# Antibody Fv variants against ribosomal silencing factor RsfS

Target, RsfS from Pasteurellaceae: MRERNVEQNLVEFLTKTLDDLKAQDILAIDVKGKSSITDTMILATGTSSRHVASTAERLITEAKQAGFEVFGDEGKAVADWIVVDFGQAIVHLLQSDSREMYQLEKLWA

Starting Fv, with heavy (HC) and light (LC) chains each numbered sequentially: VH: QVQLQQSGPRLVRPSQTLSLTCAISGDSISSRLTFESWIRQSPSRGLEWLGRTHSYLSANNDYAVSVKSRITVNPDTSRNQFTLQLNSVTPEDTALYYCARESLPYPGSLIWGQGTLVTVSS VL: QSALTQPASVSGSPGQSITISCTGTSSDVRRINFISWYQQHPDKAPKVLLYEASKRASGVSSRFSGSKSGNTASLTISGLQAEDQADYHCSSWNFDEPDVFGGGTKLTVL

Predicted complex (target, then binder):
């Protein structure tokens, strides 16, 4: 069951949690009609690979404690770009140099 | 460990459809962070990307322009496989065909199948 | 026709360093950030060495290194060994355009 309120609650939770963890430049992009596998892409910037990795770990832990399902994550070994799949939203957490180089937001603009 | 195992015929007659299958082991094709592709190699054209099962990040081209009118790439989630169908083949489609897989956030770090030499000849 | 240009061949002696270039068009500046390098021995599938211009894939020797400058990516192989004799391919990955491959470079170890 994909209700708009459930997606909004997930996106609000993820955005709030990322902000609490001091991630920067947080952007939620509605990708309905542009992606077949999720509804929202959330981009966020960490200040270092350590910050990116710790933020991803805390985000996953807090989401599970709040009752949200985590379908997978990748990228922790290098931690310049970590992706976390929450189902109706996917979080991309990047170091600032990587955020500038990849410019992922242009893919769905 | 993720591995790709290819299967399909090695000889196809001109005008027929070339069909190849790539089985994935060690991970699920339904993972939403992955791209599955077909690539071929010939002496005259080198390595040539043909297409992929879906685009996670963009609704852009899934198929190379050179084959776009003749190609279909499909996932088969129930069998953990993906397929290539190339219609109306000619001898110029003779090549070594590879399936390949990559995942975000490691773009371009491909894992390749073993290759299938397909000859298009009458 | 490839949008990525590689030299057709390079050669070197054991113990030396060699560099293989992969040059895109000037309009493809973002593609150079996503250059991958593959090693292909005869009758084998390509094997990834580097991705994102300079990141080594898991298990790849530190003798293989990558760099970029302008619209050119470079693969450097230091301490050249006989088993490095192979074809080397560059490719660019792009989120919203088809992947492309360079024409390949044959490395001969003398």
């Amino acid at each position: 069951m994909r209700e708009r309120n459930v997606e909004q609650n997930l996106v609000e939770f993820l955005t709030k949690t990322l902000d609490d963890l001091k991630a920067q430049d947080i952007l939620a992009i509605d990708v309905k009609g542009k992606s077949s596998i999720t509804d929202t892409m959330i981009l966020a910037t960490g200040t270092s690979s350590r910050h990116v990795a710790s933020t991803a770990e805390r985000l996953i832990t807090e989401a599970k404690q709040a009752g949200f399902e985590v379908f997978g994550d990748e990228g922790k070994a290098v931690a310049d770009w970590i992706v976390v799949d929450f189902g109706q939203a996917i979080v991309h957490l990047l170091q600032s140099d990587s955020r500038e180089m990849y410019q992922l937001e242009k893919l769905w603009a | 460990q993720v591995q790709l195992q290819q299967s399909g015929p090695r000889l196809v007659r001109p005008s027929q459809t070339l069909s190849l299958t790539c089985a994935i082991s060690g991970d699920s094709i339904s993972s939403r962070l992955t791209f599955e592709s077909w690539i071929r190699q010939s002496p005259s054209r080198g390595l040539e990307w043909l297409g992929r099962t879906h685009s996670y990040l963009s609704a852009n081209n899934d198929y190379a322009v050179s084959v776009k009118s003749r190609i279909t790439v499909n996932p088969d989630t129930s069998r953990n496989q993906f397929t290539l169908q190339l219609n109306s083949v000619t001898p110029e489609d003779t090549a070594l065909y590879y399936c390949a897989r990559e995942s975000l956030p490691y773009p371009g770090s491909l894992i390749w199948g073993q290759g299938t030499l397909v000859t298009v000849s009458s | 026709q490839s949008a990525l240009t590689q030299p057709a061949s390079v050669s070197g002696s054991p113990g030396q360093s060699i560099t293989i270039s992969c040059t895109g068009t000037s309009s493809d500046v973002r593609r150079i950030n996503f250059i991958s390098w593959y090693q292909q021995h005869p009758d084998k599938a390509p094997k990834v060495l580097l991705y994102e211009a300079s990141k080594r894939a898991s298990g790849v020797s530190s003798r293989f290194s990558g760099s970029k400058s302008g619209n050119t990516a470079s693969l450097t192989i230091s301490g050249l060994q006989a088993e490095d004799q192979a074809d080397y391919h560059c490719s660019s990955w792009n989120f919203d355009e088809p992947d492309v491959f360079g024409g390949g470079t044959k490395l001969t170890v003398l």

All structures and changes in binding described here came from prediction, not from measurement.

Trial 1. HC Y56E in CDR-H2 and HC P105L in CDR-H3 together made predicted binding much weaker. In the starting design, the tyrosine had rested against target I37, and the proline against target E74, G75, W81 and V83. The variant could not be placed reliably on the target, so neither mutation could be singled out as the cause.

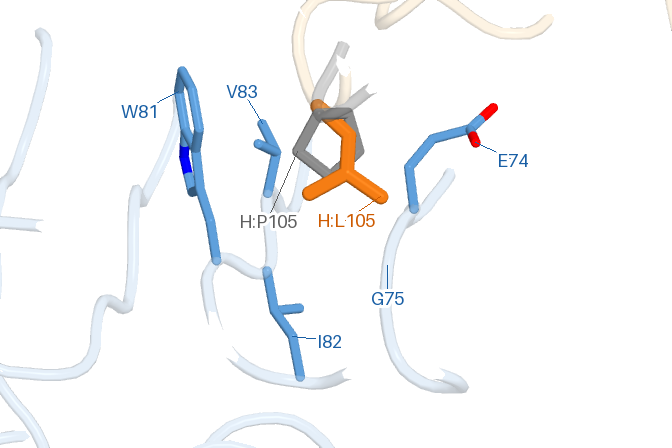
HC P105L, with the old side chain in gray, the new one in orange and target E74, G75, W81, I82 and V83 in blue. Throughout, dashed lines are the polar contacts of just the one model drawn; the text counts only contacts that most of the models share.

Trial 2. With HC L33F in CDR-H1 and HC Y56F, predicted binding was essentially unchanged. HC F33 kept the leucine's contacts with target E74 and V83 and also reached V84, D85 and I90. However, HC F56 only grazed target I37, and the hydrogen bonds from the HC 56 backbone to target S35 and from HC Y106 to target G75 disappeared. Gains and losses may have cancelled, and neither mutation was kept.

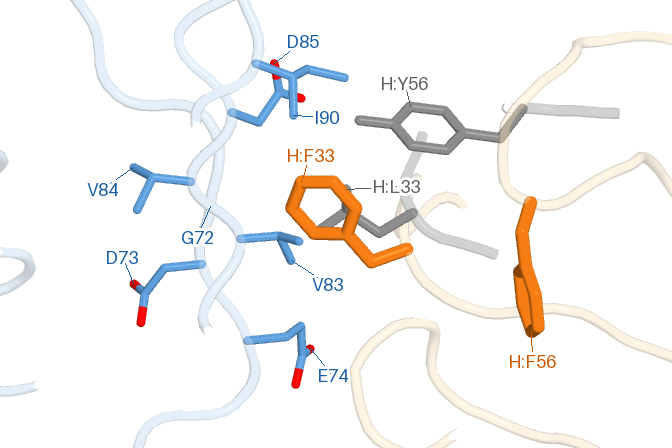
HC L33F and Y56F, shown with target residues including E74, V83, V84, D85 and I90.

Trial 3. The pair HC Y56E and HC P105N came out behind the starting design in the prediction. The glutamate found no stable partner. The asparagine hydrogen-bonded to the backbone of target W81 and lay against W81 and V83, but lacked the proline's contacts with target E74 and G75. Since trial 1 also contained HC Y56E, asparagine appeared less damaging than leucine at HC 105.

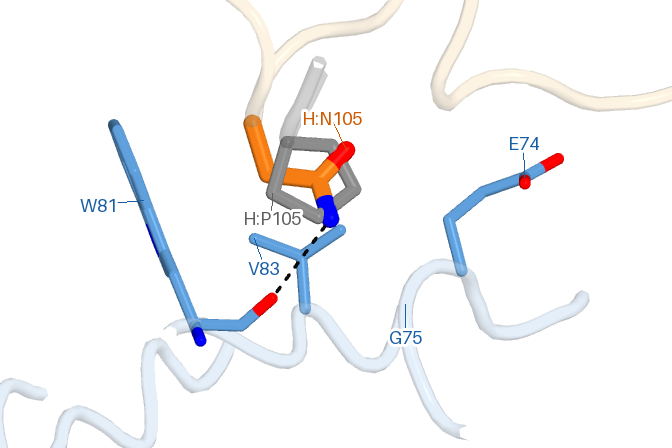
HC P105N beside target E74, G75, W81 and V83.

Trial 4. When HC L104F and HC P105M were combined, the modelled interface deteriorated sharply. Both original CDR-H3 residues had touched target W81. Two larger side chains may have been too bulky for that spot, but no dependable binding arrangement emerged to show this. The starting sequence remained the working design.

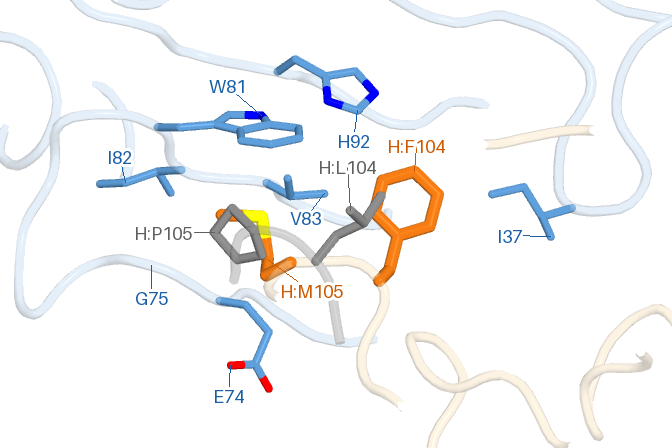
HC L104F and P105M among target residues including E74, G75, W81, V83 and H92.

Trial 5. LC K55H in CDR-L2 left predicted binding about the same. The lysine's salt bridge to target D80 became a histidine hydrogen bond, and HC A59 gained a backbone hydrogen bond with target K34. A polar partner for target D80 may have been sufficient without a full positive charge. The working design retained lysine.

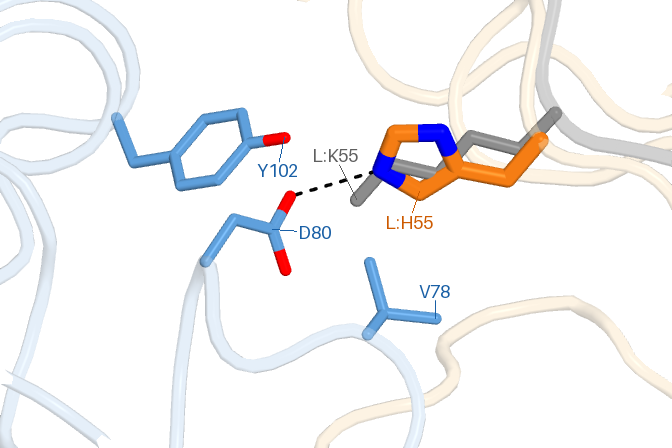
LC K55H with target V78, D80 and Y102.

Trial 6. HC R32H in CDR-H1, together with LC D96Y in CDR-L3, made no appreciable difference to predicted binding. The arginine had formed a salt bridge with target D85 and hydrogen bonds to the backbone of target I37 and G87, whereas histidine only brushed I37. The new tyrosine lay against target K106 and L107 and hydrogen-bonded to the backbone of target Q103, where aspartate had made little contact. This possibly offset the loss of arginine. Neither mutation was carried forward.

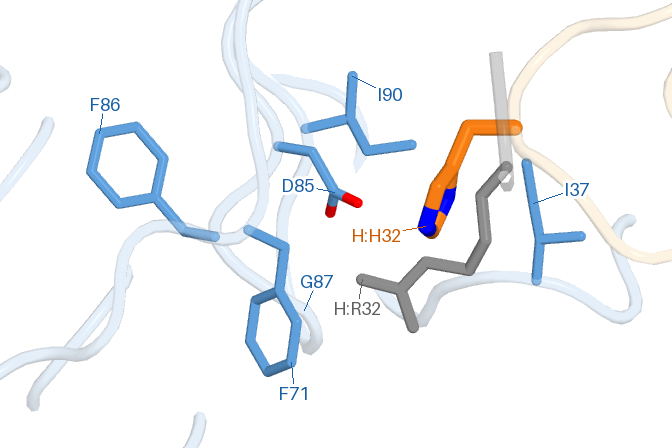
HC R32H near target residues including I37, D85 and G87.

Trial 7. Shortening a CDR-H3 side chain through HC L104V improved predicted binding. Valine kept the contact with target W81, and nearby HC Y106 gained one with target V78, although HC R32 stopped resting on target G87. The smaller, beta-branched residue may have let the loop settle more comfortably on this hydrophobic patch. The variant became the working design.

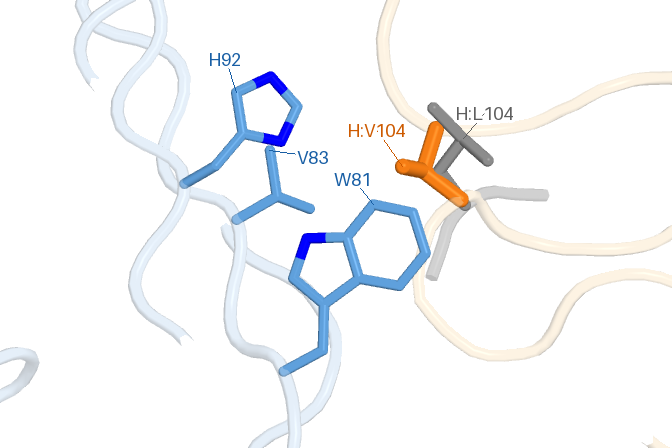
HC L104V next to target W81, V83 and H92.

Trial 8. LC E52F in CDR-L2 came out far behind the working design in the prediction. Phenylalanine removed a negative charge close to target D80 and touched target W81 and Y102, but could not keep the glutamate's hydrogen bond to Y102. HC L57 also lost contact with target L107, as did LC F95 with target Y102. The hydrogen bond and surrounding fit seemed to matter more than relief of charge repulsion, and the mutation was dropped.

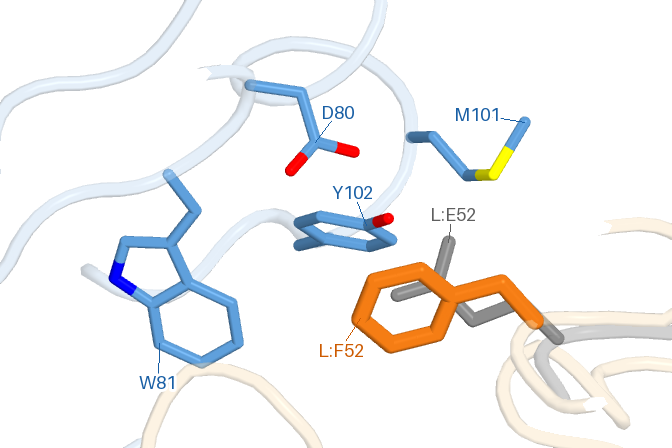
LC E52F with target D80, W81, M101 and Y102.

Trial 9. After HC Y56I and the reversion HC V104L, predicted binding was weaker. HC I56 sat against target I37 and made a backbone hydrogen bond to target S35, both of which the tyrosine had only skimmed in the working design. Leucine still met target W81, but HC Y106 lost target V78. Undoing trial 7 could account for the decline, leaving the isoleucine's own effect uncertain. Both mutations were set aside.

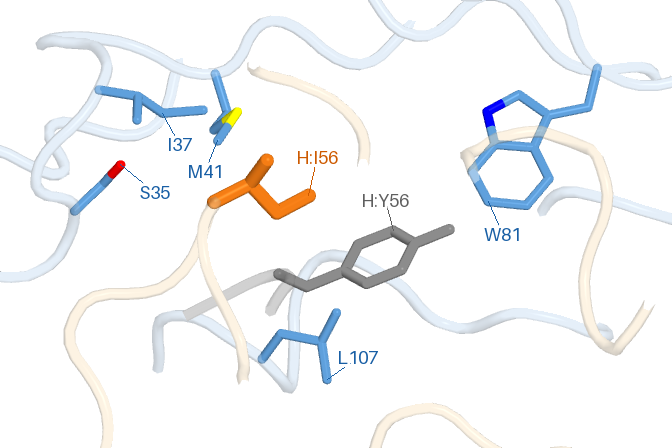
HC Y56I with target S35, I37, M41, W81 and L107.

Trial 10. HC V104F greatly reduced predicted binding. The ring reached target H92 as well as W81, yet the contact between HC Y106 and target V78 vanished, as it had with leucine. Extra bulk at HC 104 probably disturbed the seating of CDR-H3, so valine stayed.

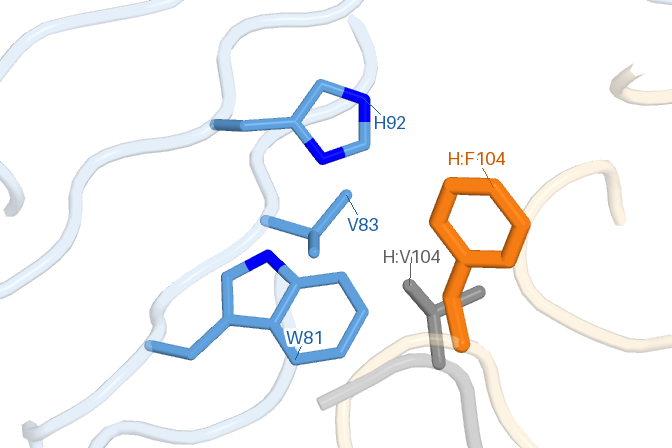
HC V104F beside target W81, V83 and H92.

Trial 11. With HC S103K in CDR-H3, the modelled interface improved. Serine had simply touched target E74, while lysine added a salt bridge to it, a plausible source of the gain. Elsewhere, HC P107 met target Y102, LC F34 met target M101, and LC R30 hydrogen-bonded to target Q103. The lysine joined HC V104 in the working design.

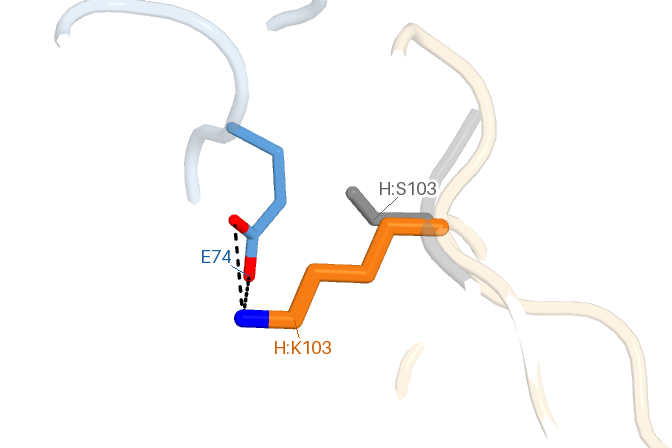
HC S103K and target E74.

Trial 12. HC S31N in CDR-H1 and LC D99G in CDR-L3 together came out ahead in the prediction. Asparagine hydrogen-bonded to target E74, where the shorter serine had made no lasting contact. Neither residue at LC 99 steadily engaged the target. LC R30 lost its hydrogen bond to target Q103 but also its unfavorable proximity to target K106. The new bond offered the most direct explanation, though an indirect effect of glycine could not be excluded. Both mutations were carried forward.

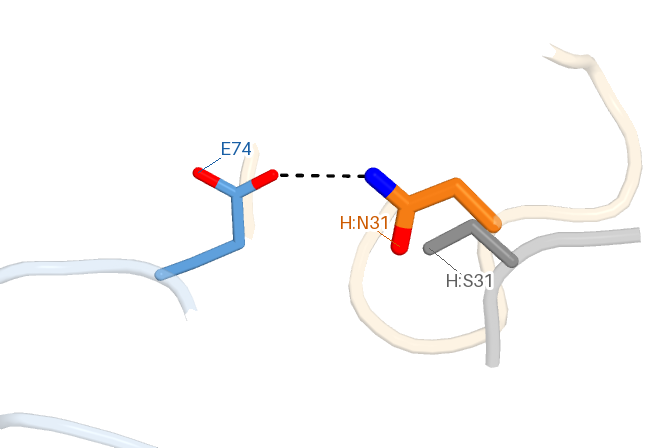
HC S31N and target E74.

Trial 13. Combining HC P107I in CDR-H3 with LC K55N left predicted binding far weaker. Isoleucine kept the proline's contact with target W81 but not with Y102, and asparagine scarcely reached target D80, ending that salt bridge. The hydrogen bond from HC N31 to target E74 was also lost. A change in loop shape, the missing partner for target D80, or both could have been responsible. The pair was discarded.

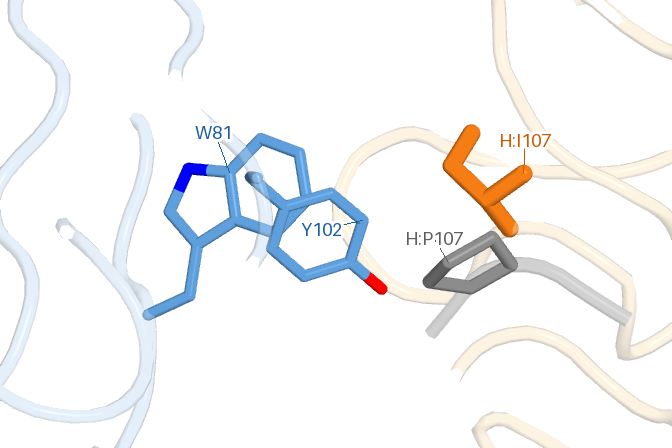
HC P107I with target W81 and Y102.

Trial 14. HC A59E in CDR-H2 came out level with the working design in the prediction. Glutamate lay against target K34, which alanine had hardly reached, but formed no salt bridge despite the opposite charges. Meanwhile, HC H54 lost contact with target I37. The exchange apparently brought no net benefit, and alanine was retained.

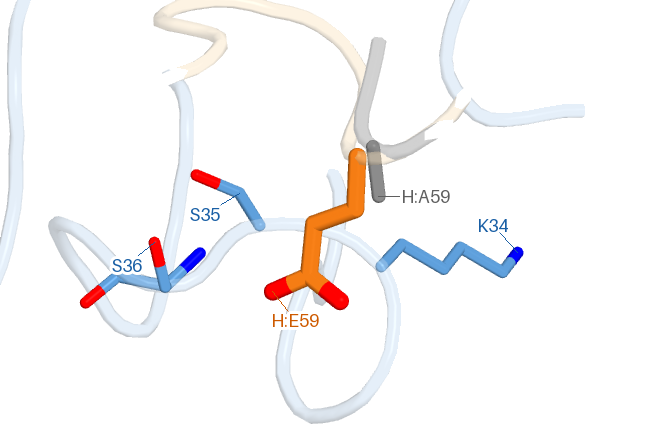
HC A59E alongside target K34, S35 and S36.

Trial 15. With HC V104Y, the modelled interface deteriorated greatly. Tyrosine added target H92 to the valine's contacts with W81 and V83, but HC Y56 lost target H92, HC Y106 lost target V78, and HC P107 lost target Y102. As with phenylalanine, a large ring seemed to gain contact at its neighbors' expense. The working design was unchanged.

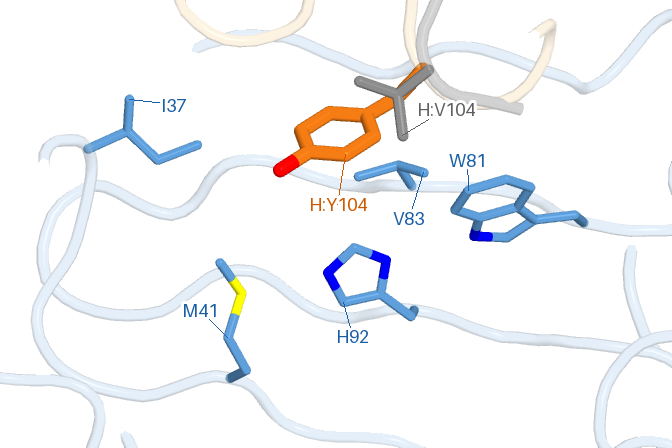
HC V104Y among target I37, M41, W81, V83 and H92.

Trial 16. HC R32F made predicted binding much weaker. Phenylalanine lay against target G72, D73 and E74, giving up the arginine's salt bridge to target D85 and hydrogen bond to the backbone of target I37. HC N31 also lost its bond to target E74, and new hydrogen bonds from HC S55 to target S35 and S36 did not compensate. Histidine had been tolerated here alongside LC D96Y, so disruption by the relocated ring may have added to the cost of losing arginine. The mutation was not kept.

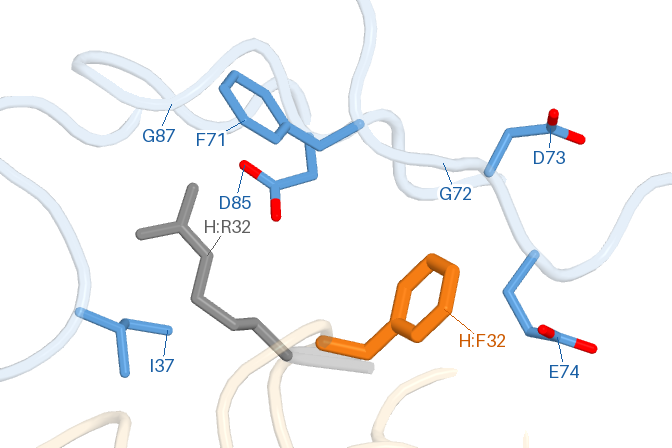
HC R32F with target residues including I37, G72, D73, E74 and D85.

The best design overall was the working design from trial 12, carrying HC S31N, HC S103K, HC L104V and LC D99G. It came out far ahead of the starting design in the prediction, and its interface was modelled with confidence.

Final sequence: VH: QVQLQQSGPRLVRPSQTLSLTCAISGDSISNRLTFESWIRQSPSRGLEWLGRTHSYLSANNDYAVSVKSRITVNPDTSRNQFTLQLNSVTPEDTALYYCAREKVPYPGSLIWGQGTLVTVSS VL: QSALTQPASVSGSPGQSITISCTGTSSDVRRINFISWYQQHPDKAPKVLLYEASKRASGVSSRFSGSKSGNTASLTISGLQAEDQADYHCSSWNFDEPGVFGGGTKLTVL

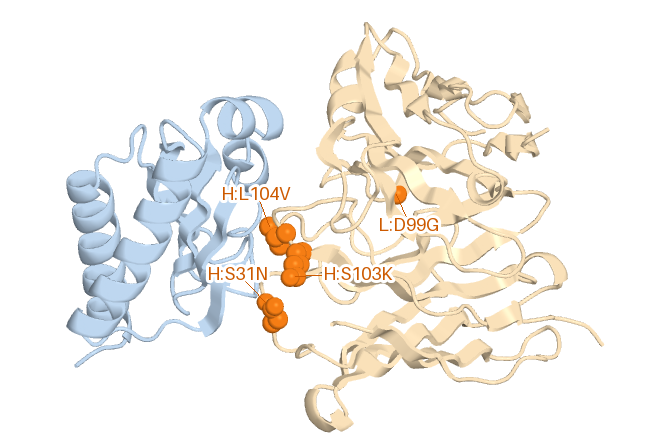
The whole final complex, with the target in pale blue, the binder in pale orange and the side chains that differ from the start as orange spheres.

Taken together, the predictions favored a compact CDR-H3 over target W81 and V83. Valine suited HC 104 better than leucine and far better than phenylalanine or tyrosine, probably because it left HC Y106 able to reach target V78. Prolines at HC 105 and 107 lay on the same patch. Every variant replacing either fell behind, although each also carried a second mutation.

Around that patch, the predictions favored positive or hydrogen-bonding partners for the target's acidic residues: HC K103 and possibly HC N31 for E74, HC R32 for D85, and lysine or histidine at LC 55 for D80. At LC 52, glutamate bonded to target Y102 was strongly preferred to phenylalanine, despite the nearby negative charge.

Hydrophobic and aromatic residues completed the modelled interface, with HC L33 at target V83 and I90, HC Y56 at target I37 and M41, HC L57 at target L107 and W108, and LC F34 and F95 around target Y102. None of these was varied alone. The predictions argued most clearly against aromatic bulk at HC 104 and against trading the polar contacts of HC R32 or LC E52 for phenylalanine, even when the ring reached new target residues.